The target is a DUF3783 domain-containing protein from Thermococcus.

Target sequence: MKLLLIGFTEEEIERIAKLGYPILPVPEHFRKLTLTEILERTTEDGNLDWTGERFVIMHDLDNEGIKRVIGDVRKLAEGRVIFATTTETNLSWTLEELLEELRREDEYFRAVREAKKQTRGKRGLFLDIGNVK

Starting binder sequence: GEERRYRIDVSIILGFDEDDEDYVRQQFERLVTADDSVTLTFEVTGGNSVTFEVDLSGDDPQVTIVLPDDPDRVRYLRVRIRRV

Predicted starting complex, target first:
Amino acid sequence: MKLLLIGFTEEEIERIAKLGYPILPVPEHFRKLTLTEILERTTEDGNLDWTGERFVIMHDLDNEGIKRVIGDVRKLAEGRVIFATTTETNLSWTLEELLEELRREDEYFRAVREAKKQTRGKRGLFLDIGNVK
Amino acid sequence: GEERRYRIDVSIILGFDEDDEDYVRQQFERLVTADDSVTLTFEVTGGNSVTFEVDLSGDDPQVTIVLPDDPDRVRYLRVRIRRV
Repeated sequence: MKLLLIGFTEEEIERIAKLGYPILPVPEHFRKLTLTEILERTTEDGNLDWTGERFVIMHDLDNEGIKRVIGDVRKLAEGRVIFATTTETNLSWTLEELLEELRREDEYFRAVREAKKQTRGKRGLFLDIGNVK
Repeated sequence: GEERRYRIDVSIILGFDEDDEDYVRQQFERLVTADDSVTLTFEVTGGNSVTFEVDLSGDDPQVTIVLPDDPDRVRYLRVRIRRV
């Protein structure tokens, strides 16, 4: 179990550290490492608030743990946080590849949610299927 | 016919509250060699799964069936299919 903190300020990291979770603040110079490689690292000095957004990548948590982390971190962060987990496949992705995908999804999904609110839409699965040449 | 090779990128967003404010994102990749339909299953958090079929028989592969109609946590399923 470990939380990767990306784009947080030192002050935010200090507050989050008091929660008692195993955390790793991720400096900019890790951006080309895979998640597997990052999970093997320990804390290093560097530029911590480099992304412009805040991300938490959760490793090896169950649903109860995920729910707790989301609630706890949102109360302590000074802005919007994008939450993701590691998966068997994304562990081999570089951090910058994952973050780019998370940004695109976040922007698109937020637009979908807003459209649903305006139409009084029910909760449901949104499908976004496409082929790439 | 001759089997083709595809990379299938999958992104799933799970909801964790009533207000649709708390989301978690999971990204998956699968390599598939097929010339017909294939069923893909992805284990998401909490022991649950997302399963769907992909029809790879045509020039433009299509998701033909989304097996989980999940009112539980799954809010978003993005699938991108690339021939490699």

All structures and changes in binding described here are predictions, not measurements.

## Design 1

How is the favorability of binding affected by swapping the binder's D to V at position 22, I to L at 65 and L to I at 77?

Result: It is predicted to go down, so the starting binder remains the current lead. In a binder loop, V22 still touches target I70 but loses the salt bridge to target R74. Binder L65 and I77 both gain contact with target L125, which may be too little compensation.

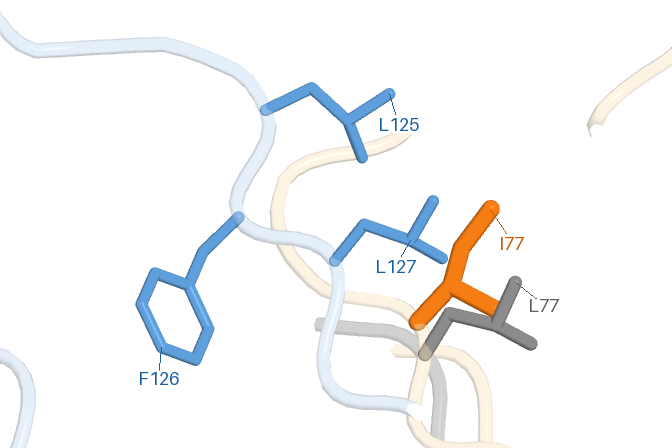
L to I at position 77 near target L125, F126 and L127, with the old side chain gray, the new one orange and the target's residues blue. Each close-up shows one of several predicted models, with close polar atoms joined by dashes; the discussion ignores those that don't recur across predictions.

## Design 2

What binding outcome is expected from I to L at position 13, D to V at 20 and V to L at 79?

Result: Binding is likely much impaired, and the swaps are dropped. In the current lead, I13 rests on target F109, the D20 backbone hydrogen-bonds to target R113, and V79 pairs with the target's strand beside I129. The variant cannot be placed reliably, so the cause is unclear.

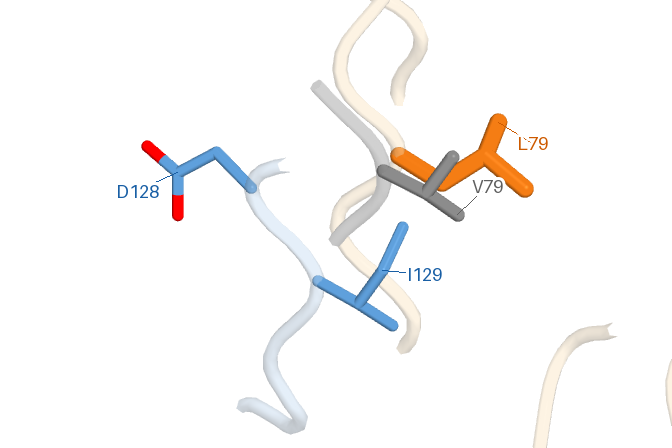
V to L at position 79, overlaid on the earlier pose beside target D128 and I129.

## Design 3

How do F to H at position 16, P to I at 68 and V to Y at 79 change affinity?

Result: They probably lower it sharply, and the current lead stays. Its F16 lies against target N63, I66, K67 and I70, while its P68 has no lasting contact. Histidine is less hydrophobic than phenylalanine, and tyrosine might crowd target I129, but no dependable complex is available to check either idea.

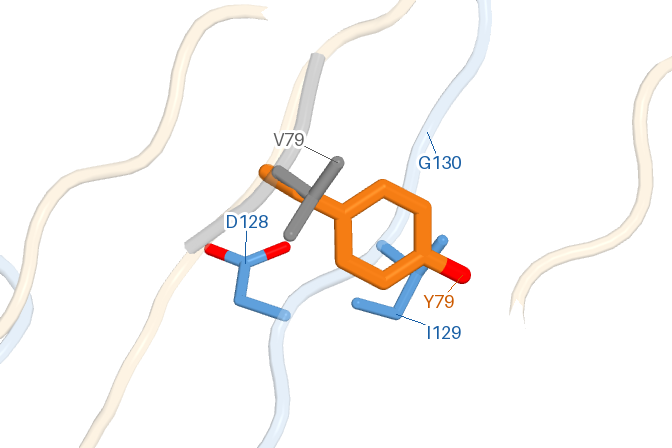
V to Y at position 79, overlaid on the earlier pose beside target D128, I129 and G130.

## Design 4

What do E to Q at position 18, F to V at 28 and T to D at 45 do to the interaction?

Result: They are predicted to loosen it greatly and are discarded. In the current lead, E18 has no steady partner, F28 touches target T87, and T45 hydrogen-bonds to target N63 while touching I66. A charged aspartate may sit poorly beside that isoleucine, though the variant's placement is too uncertain to tell.

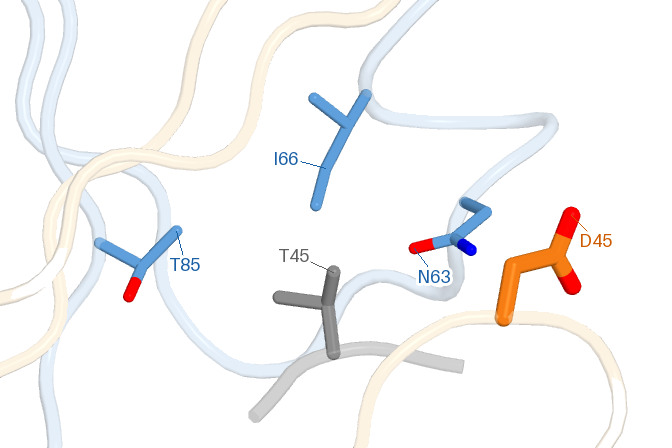
T to D at position 45, overlaid on the earlier pose beside target N63, I66 and T85.

## Design 5

Do D to A at position 17, E to D at 21 and Q to L at 27 bring stronger binding?

Result: No, predicted binding weakens greatly, and the current lead stands. Its D17 makes no steady contact, but its E21 forms a salt bridge with target R113. Its Q27 lies against target W93 and L98 and hydrogen-bonds to E105. Aspartate has less reach and leucine has no polar tip, but without a reliable complex neither can be blamed.

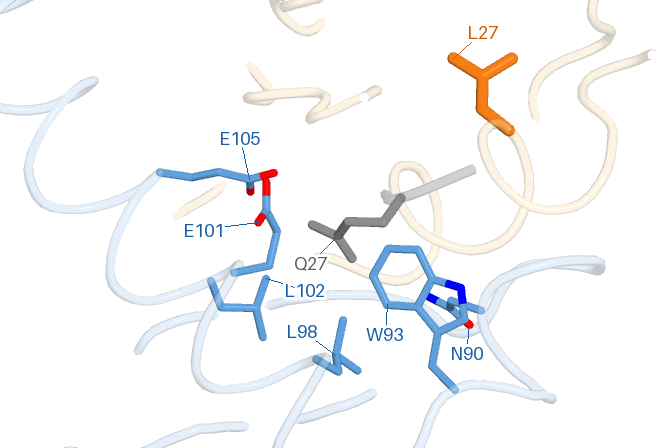
Q to L at position 27, overlaid on the earlier pose among target N90, W93, L98, E101, L102 and E105.

## Design 6

How is the favorability of binding affected by R to M at position 25, Y to F at 76 and L to I at 77?

Result: It is predicted to rise greatly, and this design becomes the current lead. Binder M25 keeps its strand's backbone bonds to target F83 and T85. It gives up arginine's salt bridge to target D106 and lies along L102, E105 and D106, whose hydrocarbon portions may suit an uncharged chain.

On another binder strand, F76 loses tyrosine's hydrogen bond to target D128 but stays among the target's aromatic Y108, F109 and F126. Binder I77 adds contact with target L125, as it also does in design 1. No single swap can be given the credit.

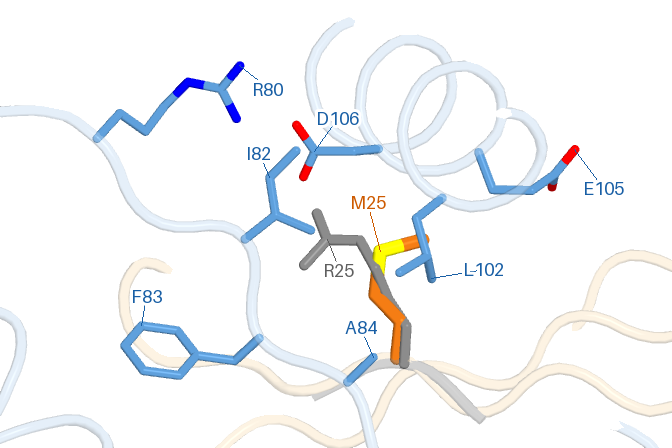
R to M at position 25, with target F83, A84, L102, E105 and D106.

## Design 7

What binding outcome is expected from Q to V at position 27, D to P at 60 and R to S at 78?

Result: Binding is likely comparable, so the current lead is kept. Binder V27 still touches target W93 and adds N90, but no longer reaches L98, E101 or L102. Binder P60 settles against target N131. Binder S78 trades salt bridges with target E105 and D128 for a hydrogen bond to E105, suggesting that those bridges are dispensable.

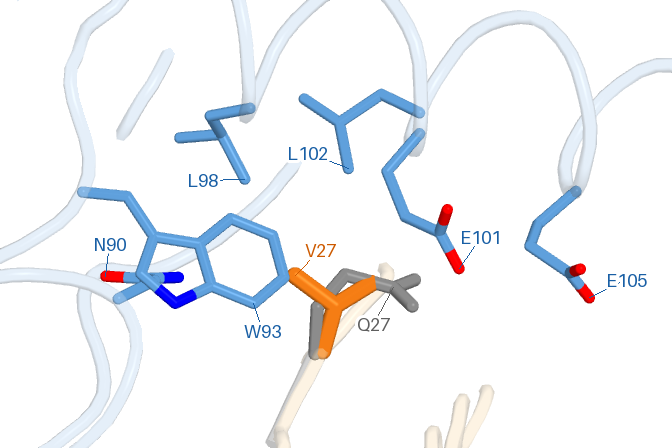
Q to V at position 27, with target N90, W93, L98, E101, L102 and E105.

## Design 8

How do V to W at position 24, I to M at 65 and F to I at 76 change affinity?

Result: They probably lower it and are not kept. Binder W24 reaches further, to target M58, I70 and T85, but binder M65 loses hold of target L127 and I129. Binder I76 stays in the target's aromatic cluster and adds V112. The lost packing at 65, the missing ring at 76 or tryptophan's bulk could outweigh the new contacts.

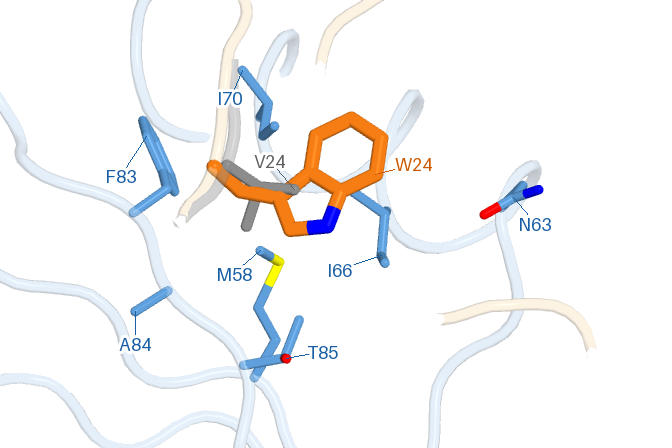
V to W at position 24, with target M58, I66, I70, F83, A84 and T85.

## Design 9

What do F to M at position 16, L to I at 67 and F to A at 76 do to the interaction?

Result: They loosen the modelled interaction, leaving the current lead in place. Binder M16 no longer touches target N63, and the small A76 falls short of target Y108. Binder I67 meets target L125 just as leucine does, so the loss of broad aromatic surfaces is the likelier cost.

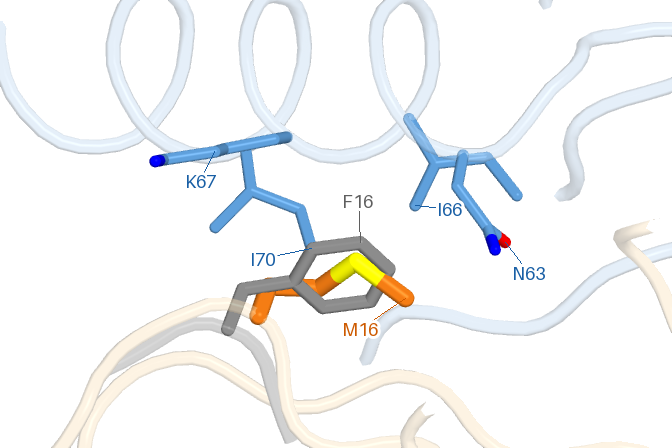
F to M at position 16, with target N63, I66, K67 and I70.

## Design 10

Do T to V at position 45, V to W at 63 and I to L at 77 bring stronger binding?

Result: No, computed binding is far weaker, and the swaps are dropped. Binder V45 lacks the hydroxyl that bonds to target N63, and binder W63 puts a large ring where valine meets target I129. Binder L77 restores the starting residue, which does not reach target L125. Any of these could matter, since no trustworthy complex emerges.

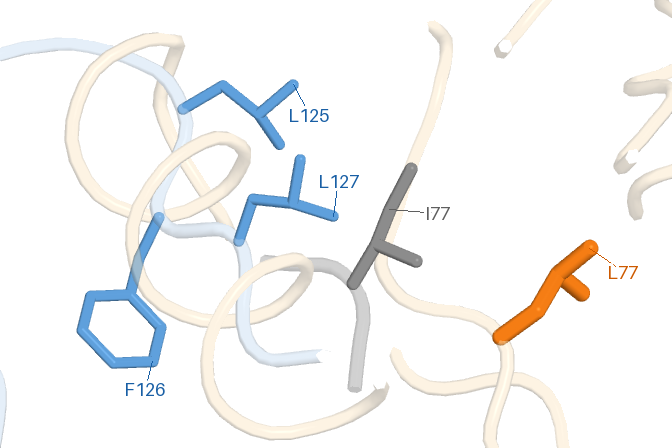
I to L at position 77, overlaid on the earlier pose beside target L125, F126 and L127.

## Design 11

How is the favorability of binding affected by F to R at position 16, Q to S at 27 and I to V at 77?

Result: It is predicted to go down, and the current lead holds. The binder shifts, and its R16 leaves the target's helix and only grazes target F109. A positive charge plausibly fits poorly beside target I66, K67 and I70. The short binder S27 loses the packing around target W93 and L102, while binder V77 preserves isoleucine's contacts.

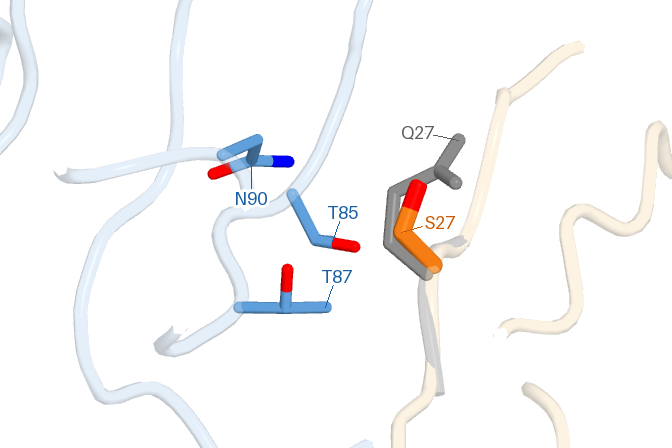
Q to S at position 27 near target T85, T87 and N90, with the old binder overlaid on the new pose.

## Design 12

What binding outcome is expected from S to T at position 11, F to Y at 16 and D to E at 60?

Result: Binding is likely improved, and this design becomes the current lead. Binder Y16 keeps a ring against target N63, I66, K67 and I70 and adds a hydrogen bond to N63. Binder T11 engages target E105 as serine does, and position 60 still only brushes target N131. Tyrosine offers the most visible explanation, though it is not tested alone.

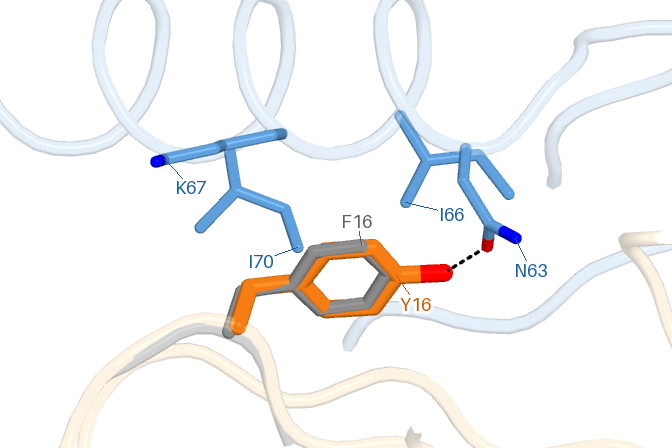
F to Y at position 16, with target N63, I66, K67 and I70.

## Design 13

How do E to R at position 21, R to I at 75 and I to L at 81 change affinity?

Result: They probably lower it greatly and are discarded. Binder E21 forms salt bridges with target R113 and K117, whereas R21 hardly meets the target. Binder I75 and L81 keep their backbone bonds to the target's strand. This points to the charge reversal beside a positive patch as the likely cause.

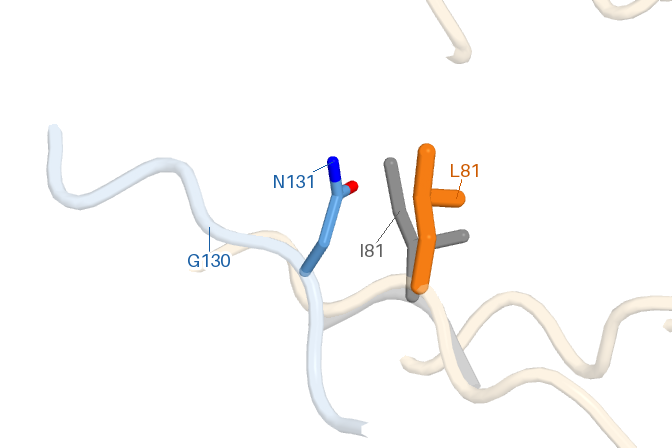
I to L at position 81 near target G130 and N131, with the old binder overlaid on the new pose.

## Design 14

What do E to N at position 18, M to N at 25 and V to T at 63 do to the interaction?

Result: Nothing notable; the predicted interaction holds, and the current lead stays. Binder N25 retains the strand pairing and touches target A84 and L102, so methionine does not appear essential. Binder N18 gains a backbone hydrogen bond to target R123, and T63, shaped much like valine, still rests on target I129.

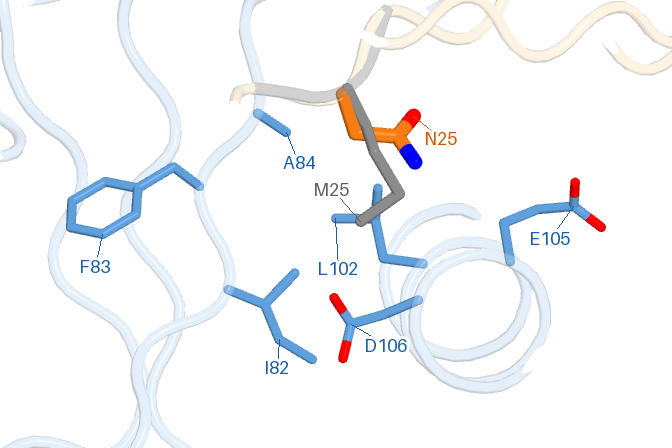
M to N at position 25, with target F83, A84, L102, E105 and D106.

## Design 15

Do I to V at position 65, R to I at 75 and R to L at 78 bring stronger binding?

Result: No, predicted binding weakens, and none is kept. The shorter binder V65 loses target I129, while binder I75 gains target F109. Binder L78 still lies against target E105, Y108 and D128 but forms no salt bridges. Since design 7 manages without those, the cost may come from covering acidic groups with a nonpolar chain, or from thinner packing at 65.

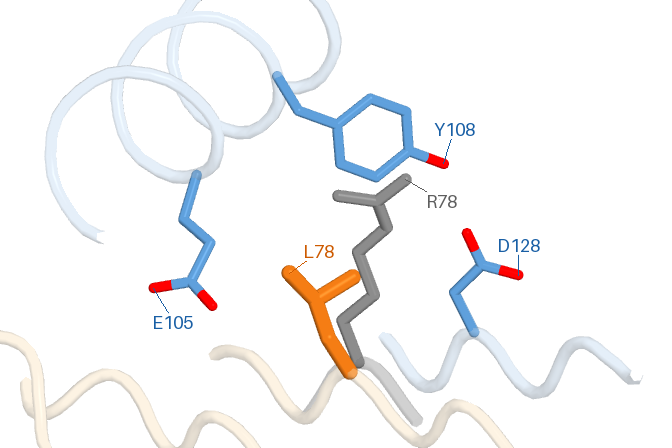
R to L at position 78, with target E105, Y108 and D128.

## Design 16

How is the favorability of binding affected by F to I at position 28, F to Y at 76 and I to V at 81?

Result: It is computed to go down, so the current lead remains. Binder I28 still touches target T87, and V81 keeps its backbone bonds to target G130 and V132. Binder Y76 stays in the aromatic cluster and even hydrogen-bonds to target E105. These contacts do not explain the decline.

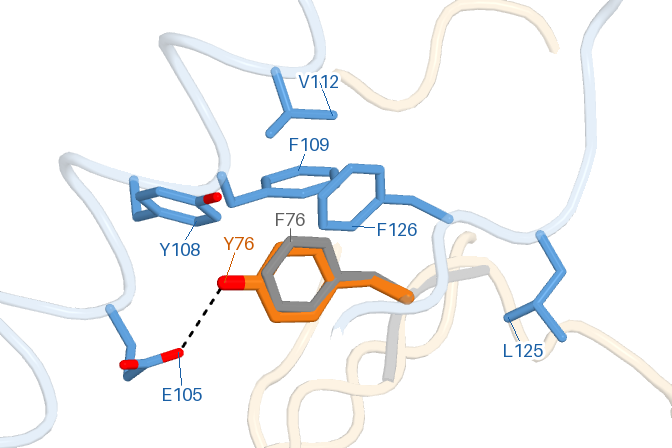
F to Y at position 76, with target E105, Y108, F109 and F126.

## Design 17

What binding outcome is expected from Y to Q at position 23, F to T at 28 and F to V at 76?

Result: Binding is likely much impaired, and the swaps are dropped. Binder Q23 leaves target D106 and F109 for I70, and binder V76 only skims the aromatic cluster. Binder T28 gains hydrogen bonds to target T87 and N90, but these apparently cannot make up for the lost ring packing.

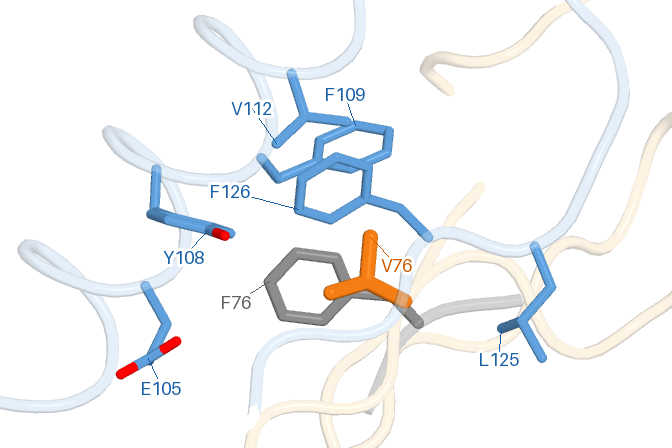
F to V at position 76, with target Y108, F109, L125 and F126.

## Design 18

How do I to M at position 65, R to T at 78 and R to W at 82 change affinity?

Result: They probably leave it about unchanged, and the current lead is retained. Binder M65 keeps target L127 and exchanges I129 for L125, while binder W82 rests on target V132 as arginine does. Binder T78 loses the salt bridges but hydrogen-bonds to target E105, again suggesting that a small polar residue suffices.

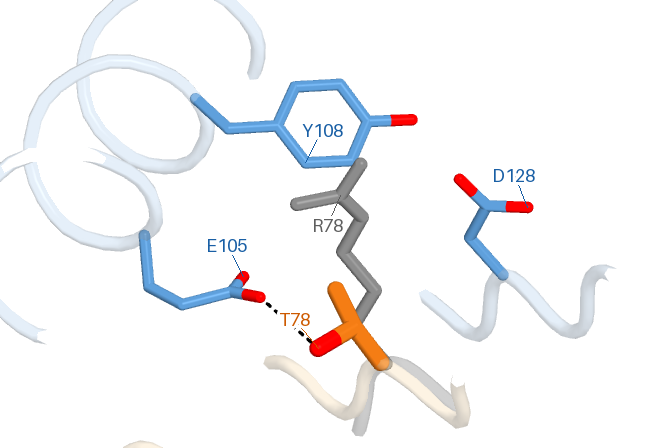
R to T at position 78, with target E105, Y108 and D128.

## What this target wants

Design 12 is the best overall, with far better predicted binding than the starting binder. It carries M25, F76 and I77 from design 6, plus T11, Y16 and E60.

Final binder sequence: GEERRYRIDVTIILGYDEDDEDYVMQQFERLVTADDSVTLTFEVTGGNSVTFEVDLSGDEPQVTIVLPDDPDRVRFIRVRIRRV

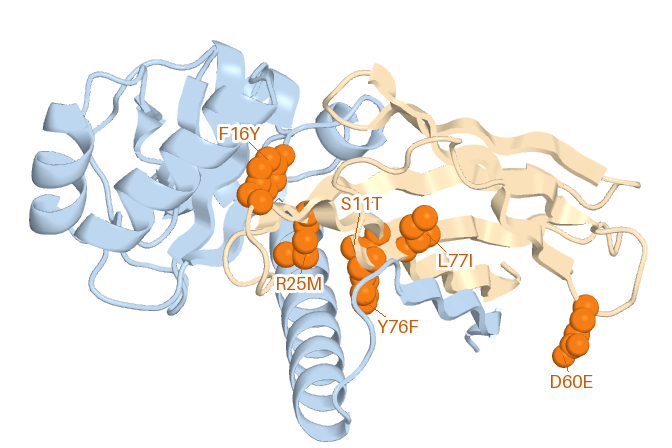
The whole final complex, with the target pale blue, the binder pale orange and side chains that differ from the start as orange spheres.

The predictions favor a binder that pairs with two target strands: binder position 25 bonds to the backbone of target F83 and T85, and binder positions 75, 77, 79 and 81 run along target F126 to V132. Because swaps come in groups, the side-chain preferences are inferences.

Aromatic rings are favored at binder positions 16, 23 and 76: tyrosine against the target helix bearing N63 and I66, tyrosine on target F109, and phenylalanine among target Y108, F109 and F126. Binder position 25 suits an uncharged residue such as methionine or asparagine, and 27 accepts glutamine or valine beside target W93. Medium-sized hydrophobic chains at binder 65, 77 and 79 cover target L125, L127 and I129. Acidic residues at binder 21 and 22 complement target R74, R113 and K117, while binder 78 does best with a polar group for target E105.

The predictions disfavor designs that remove or reverse those negative charges, strip the rings from binder 16, 23 or 76, put leucine at 78, or add bulk at 24, 63 or 79.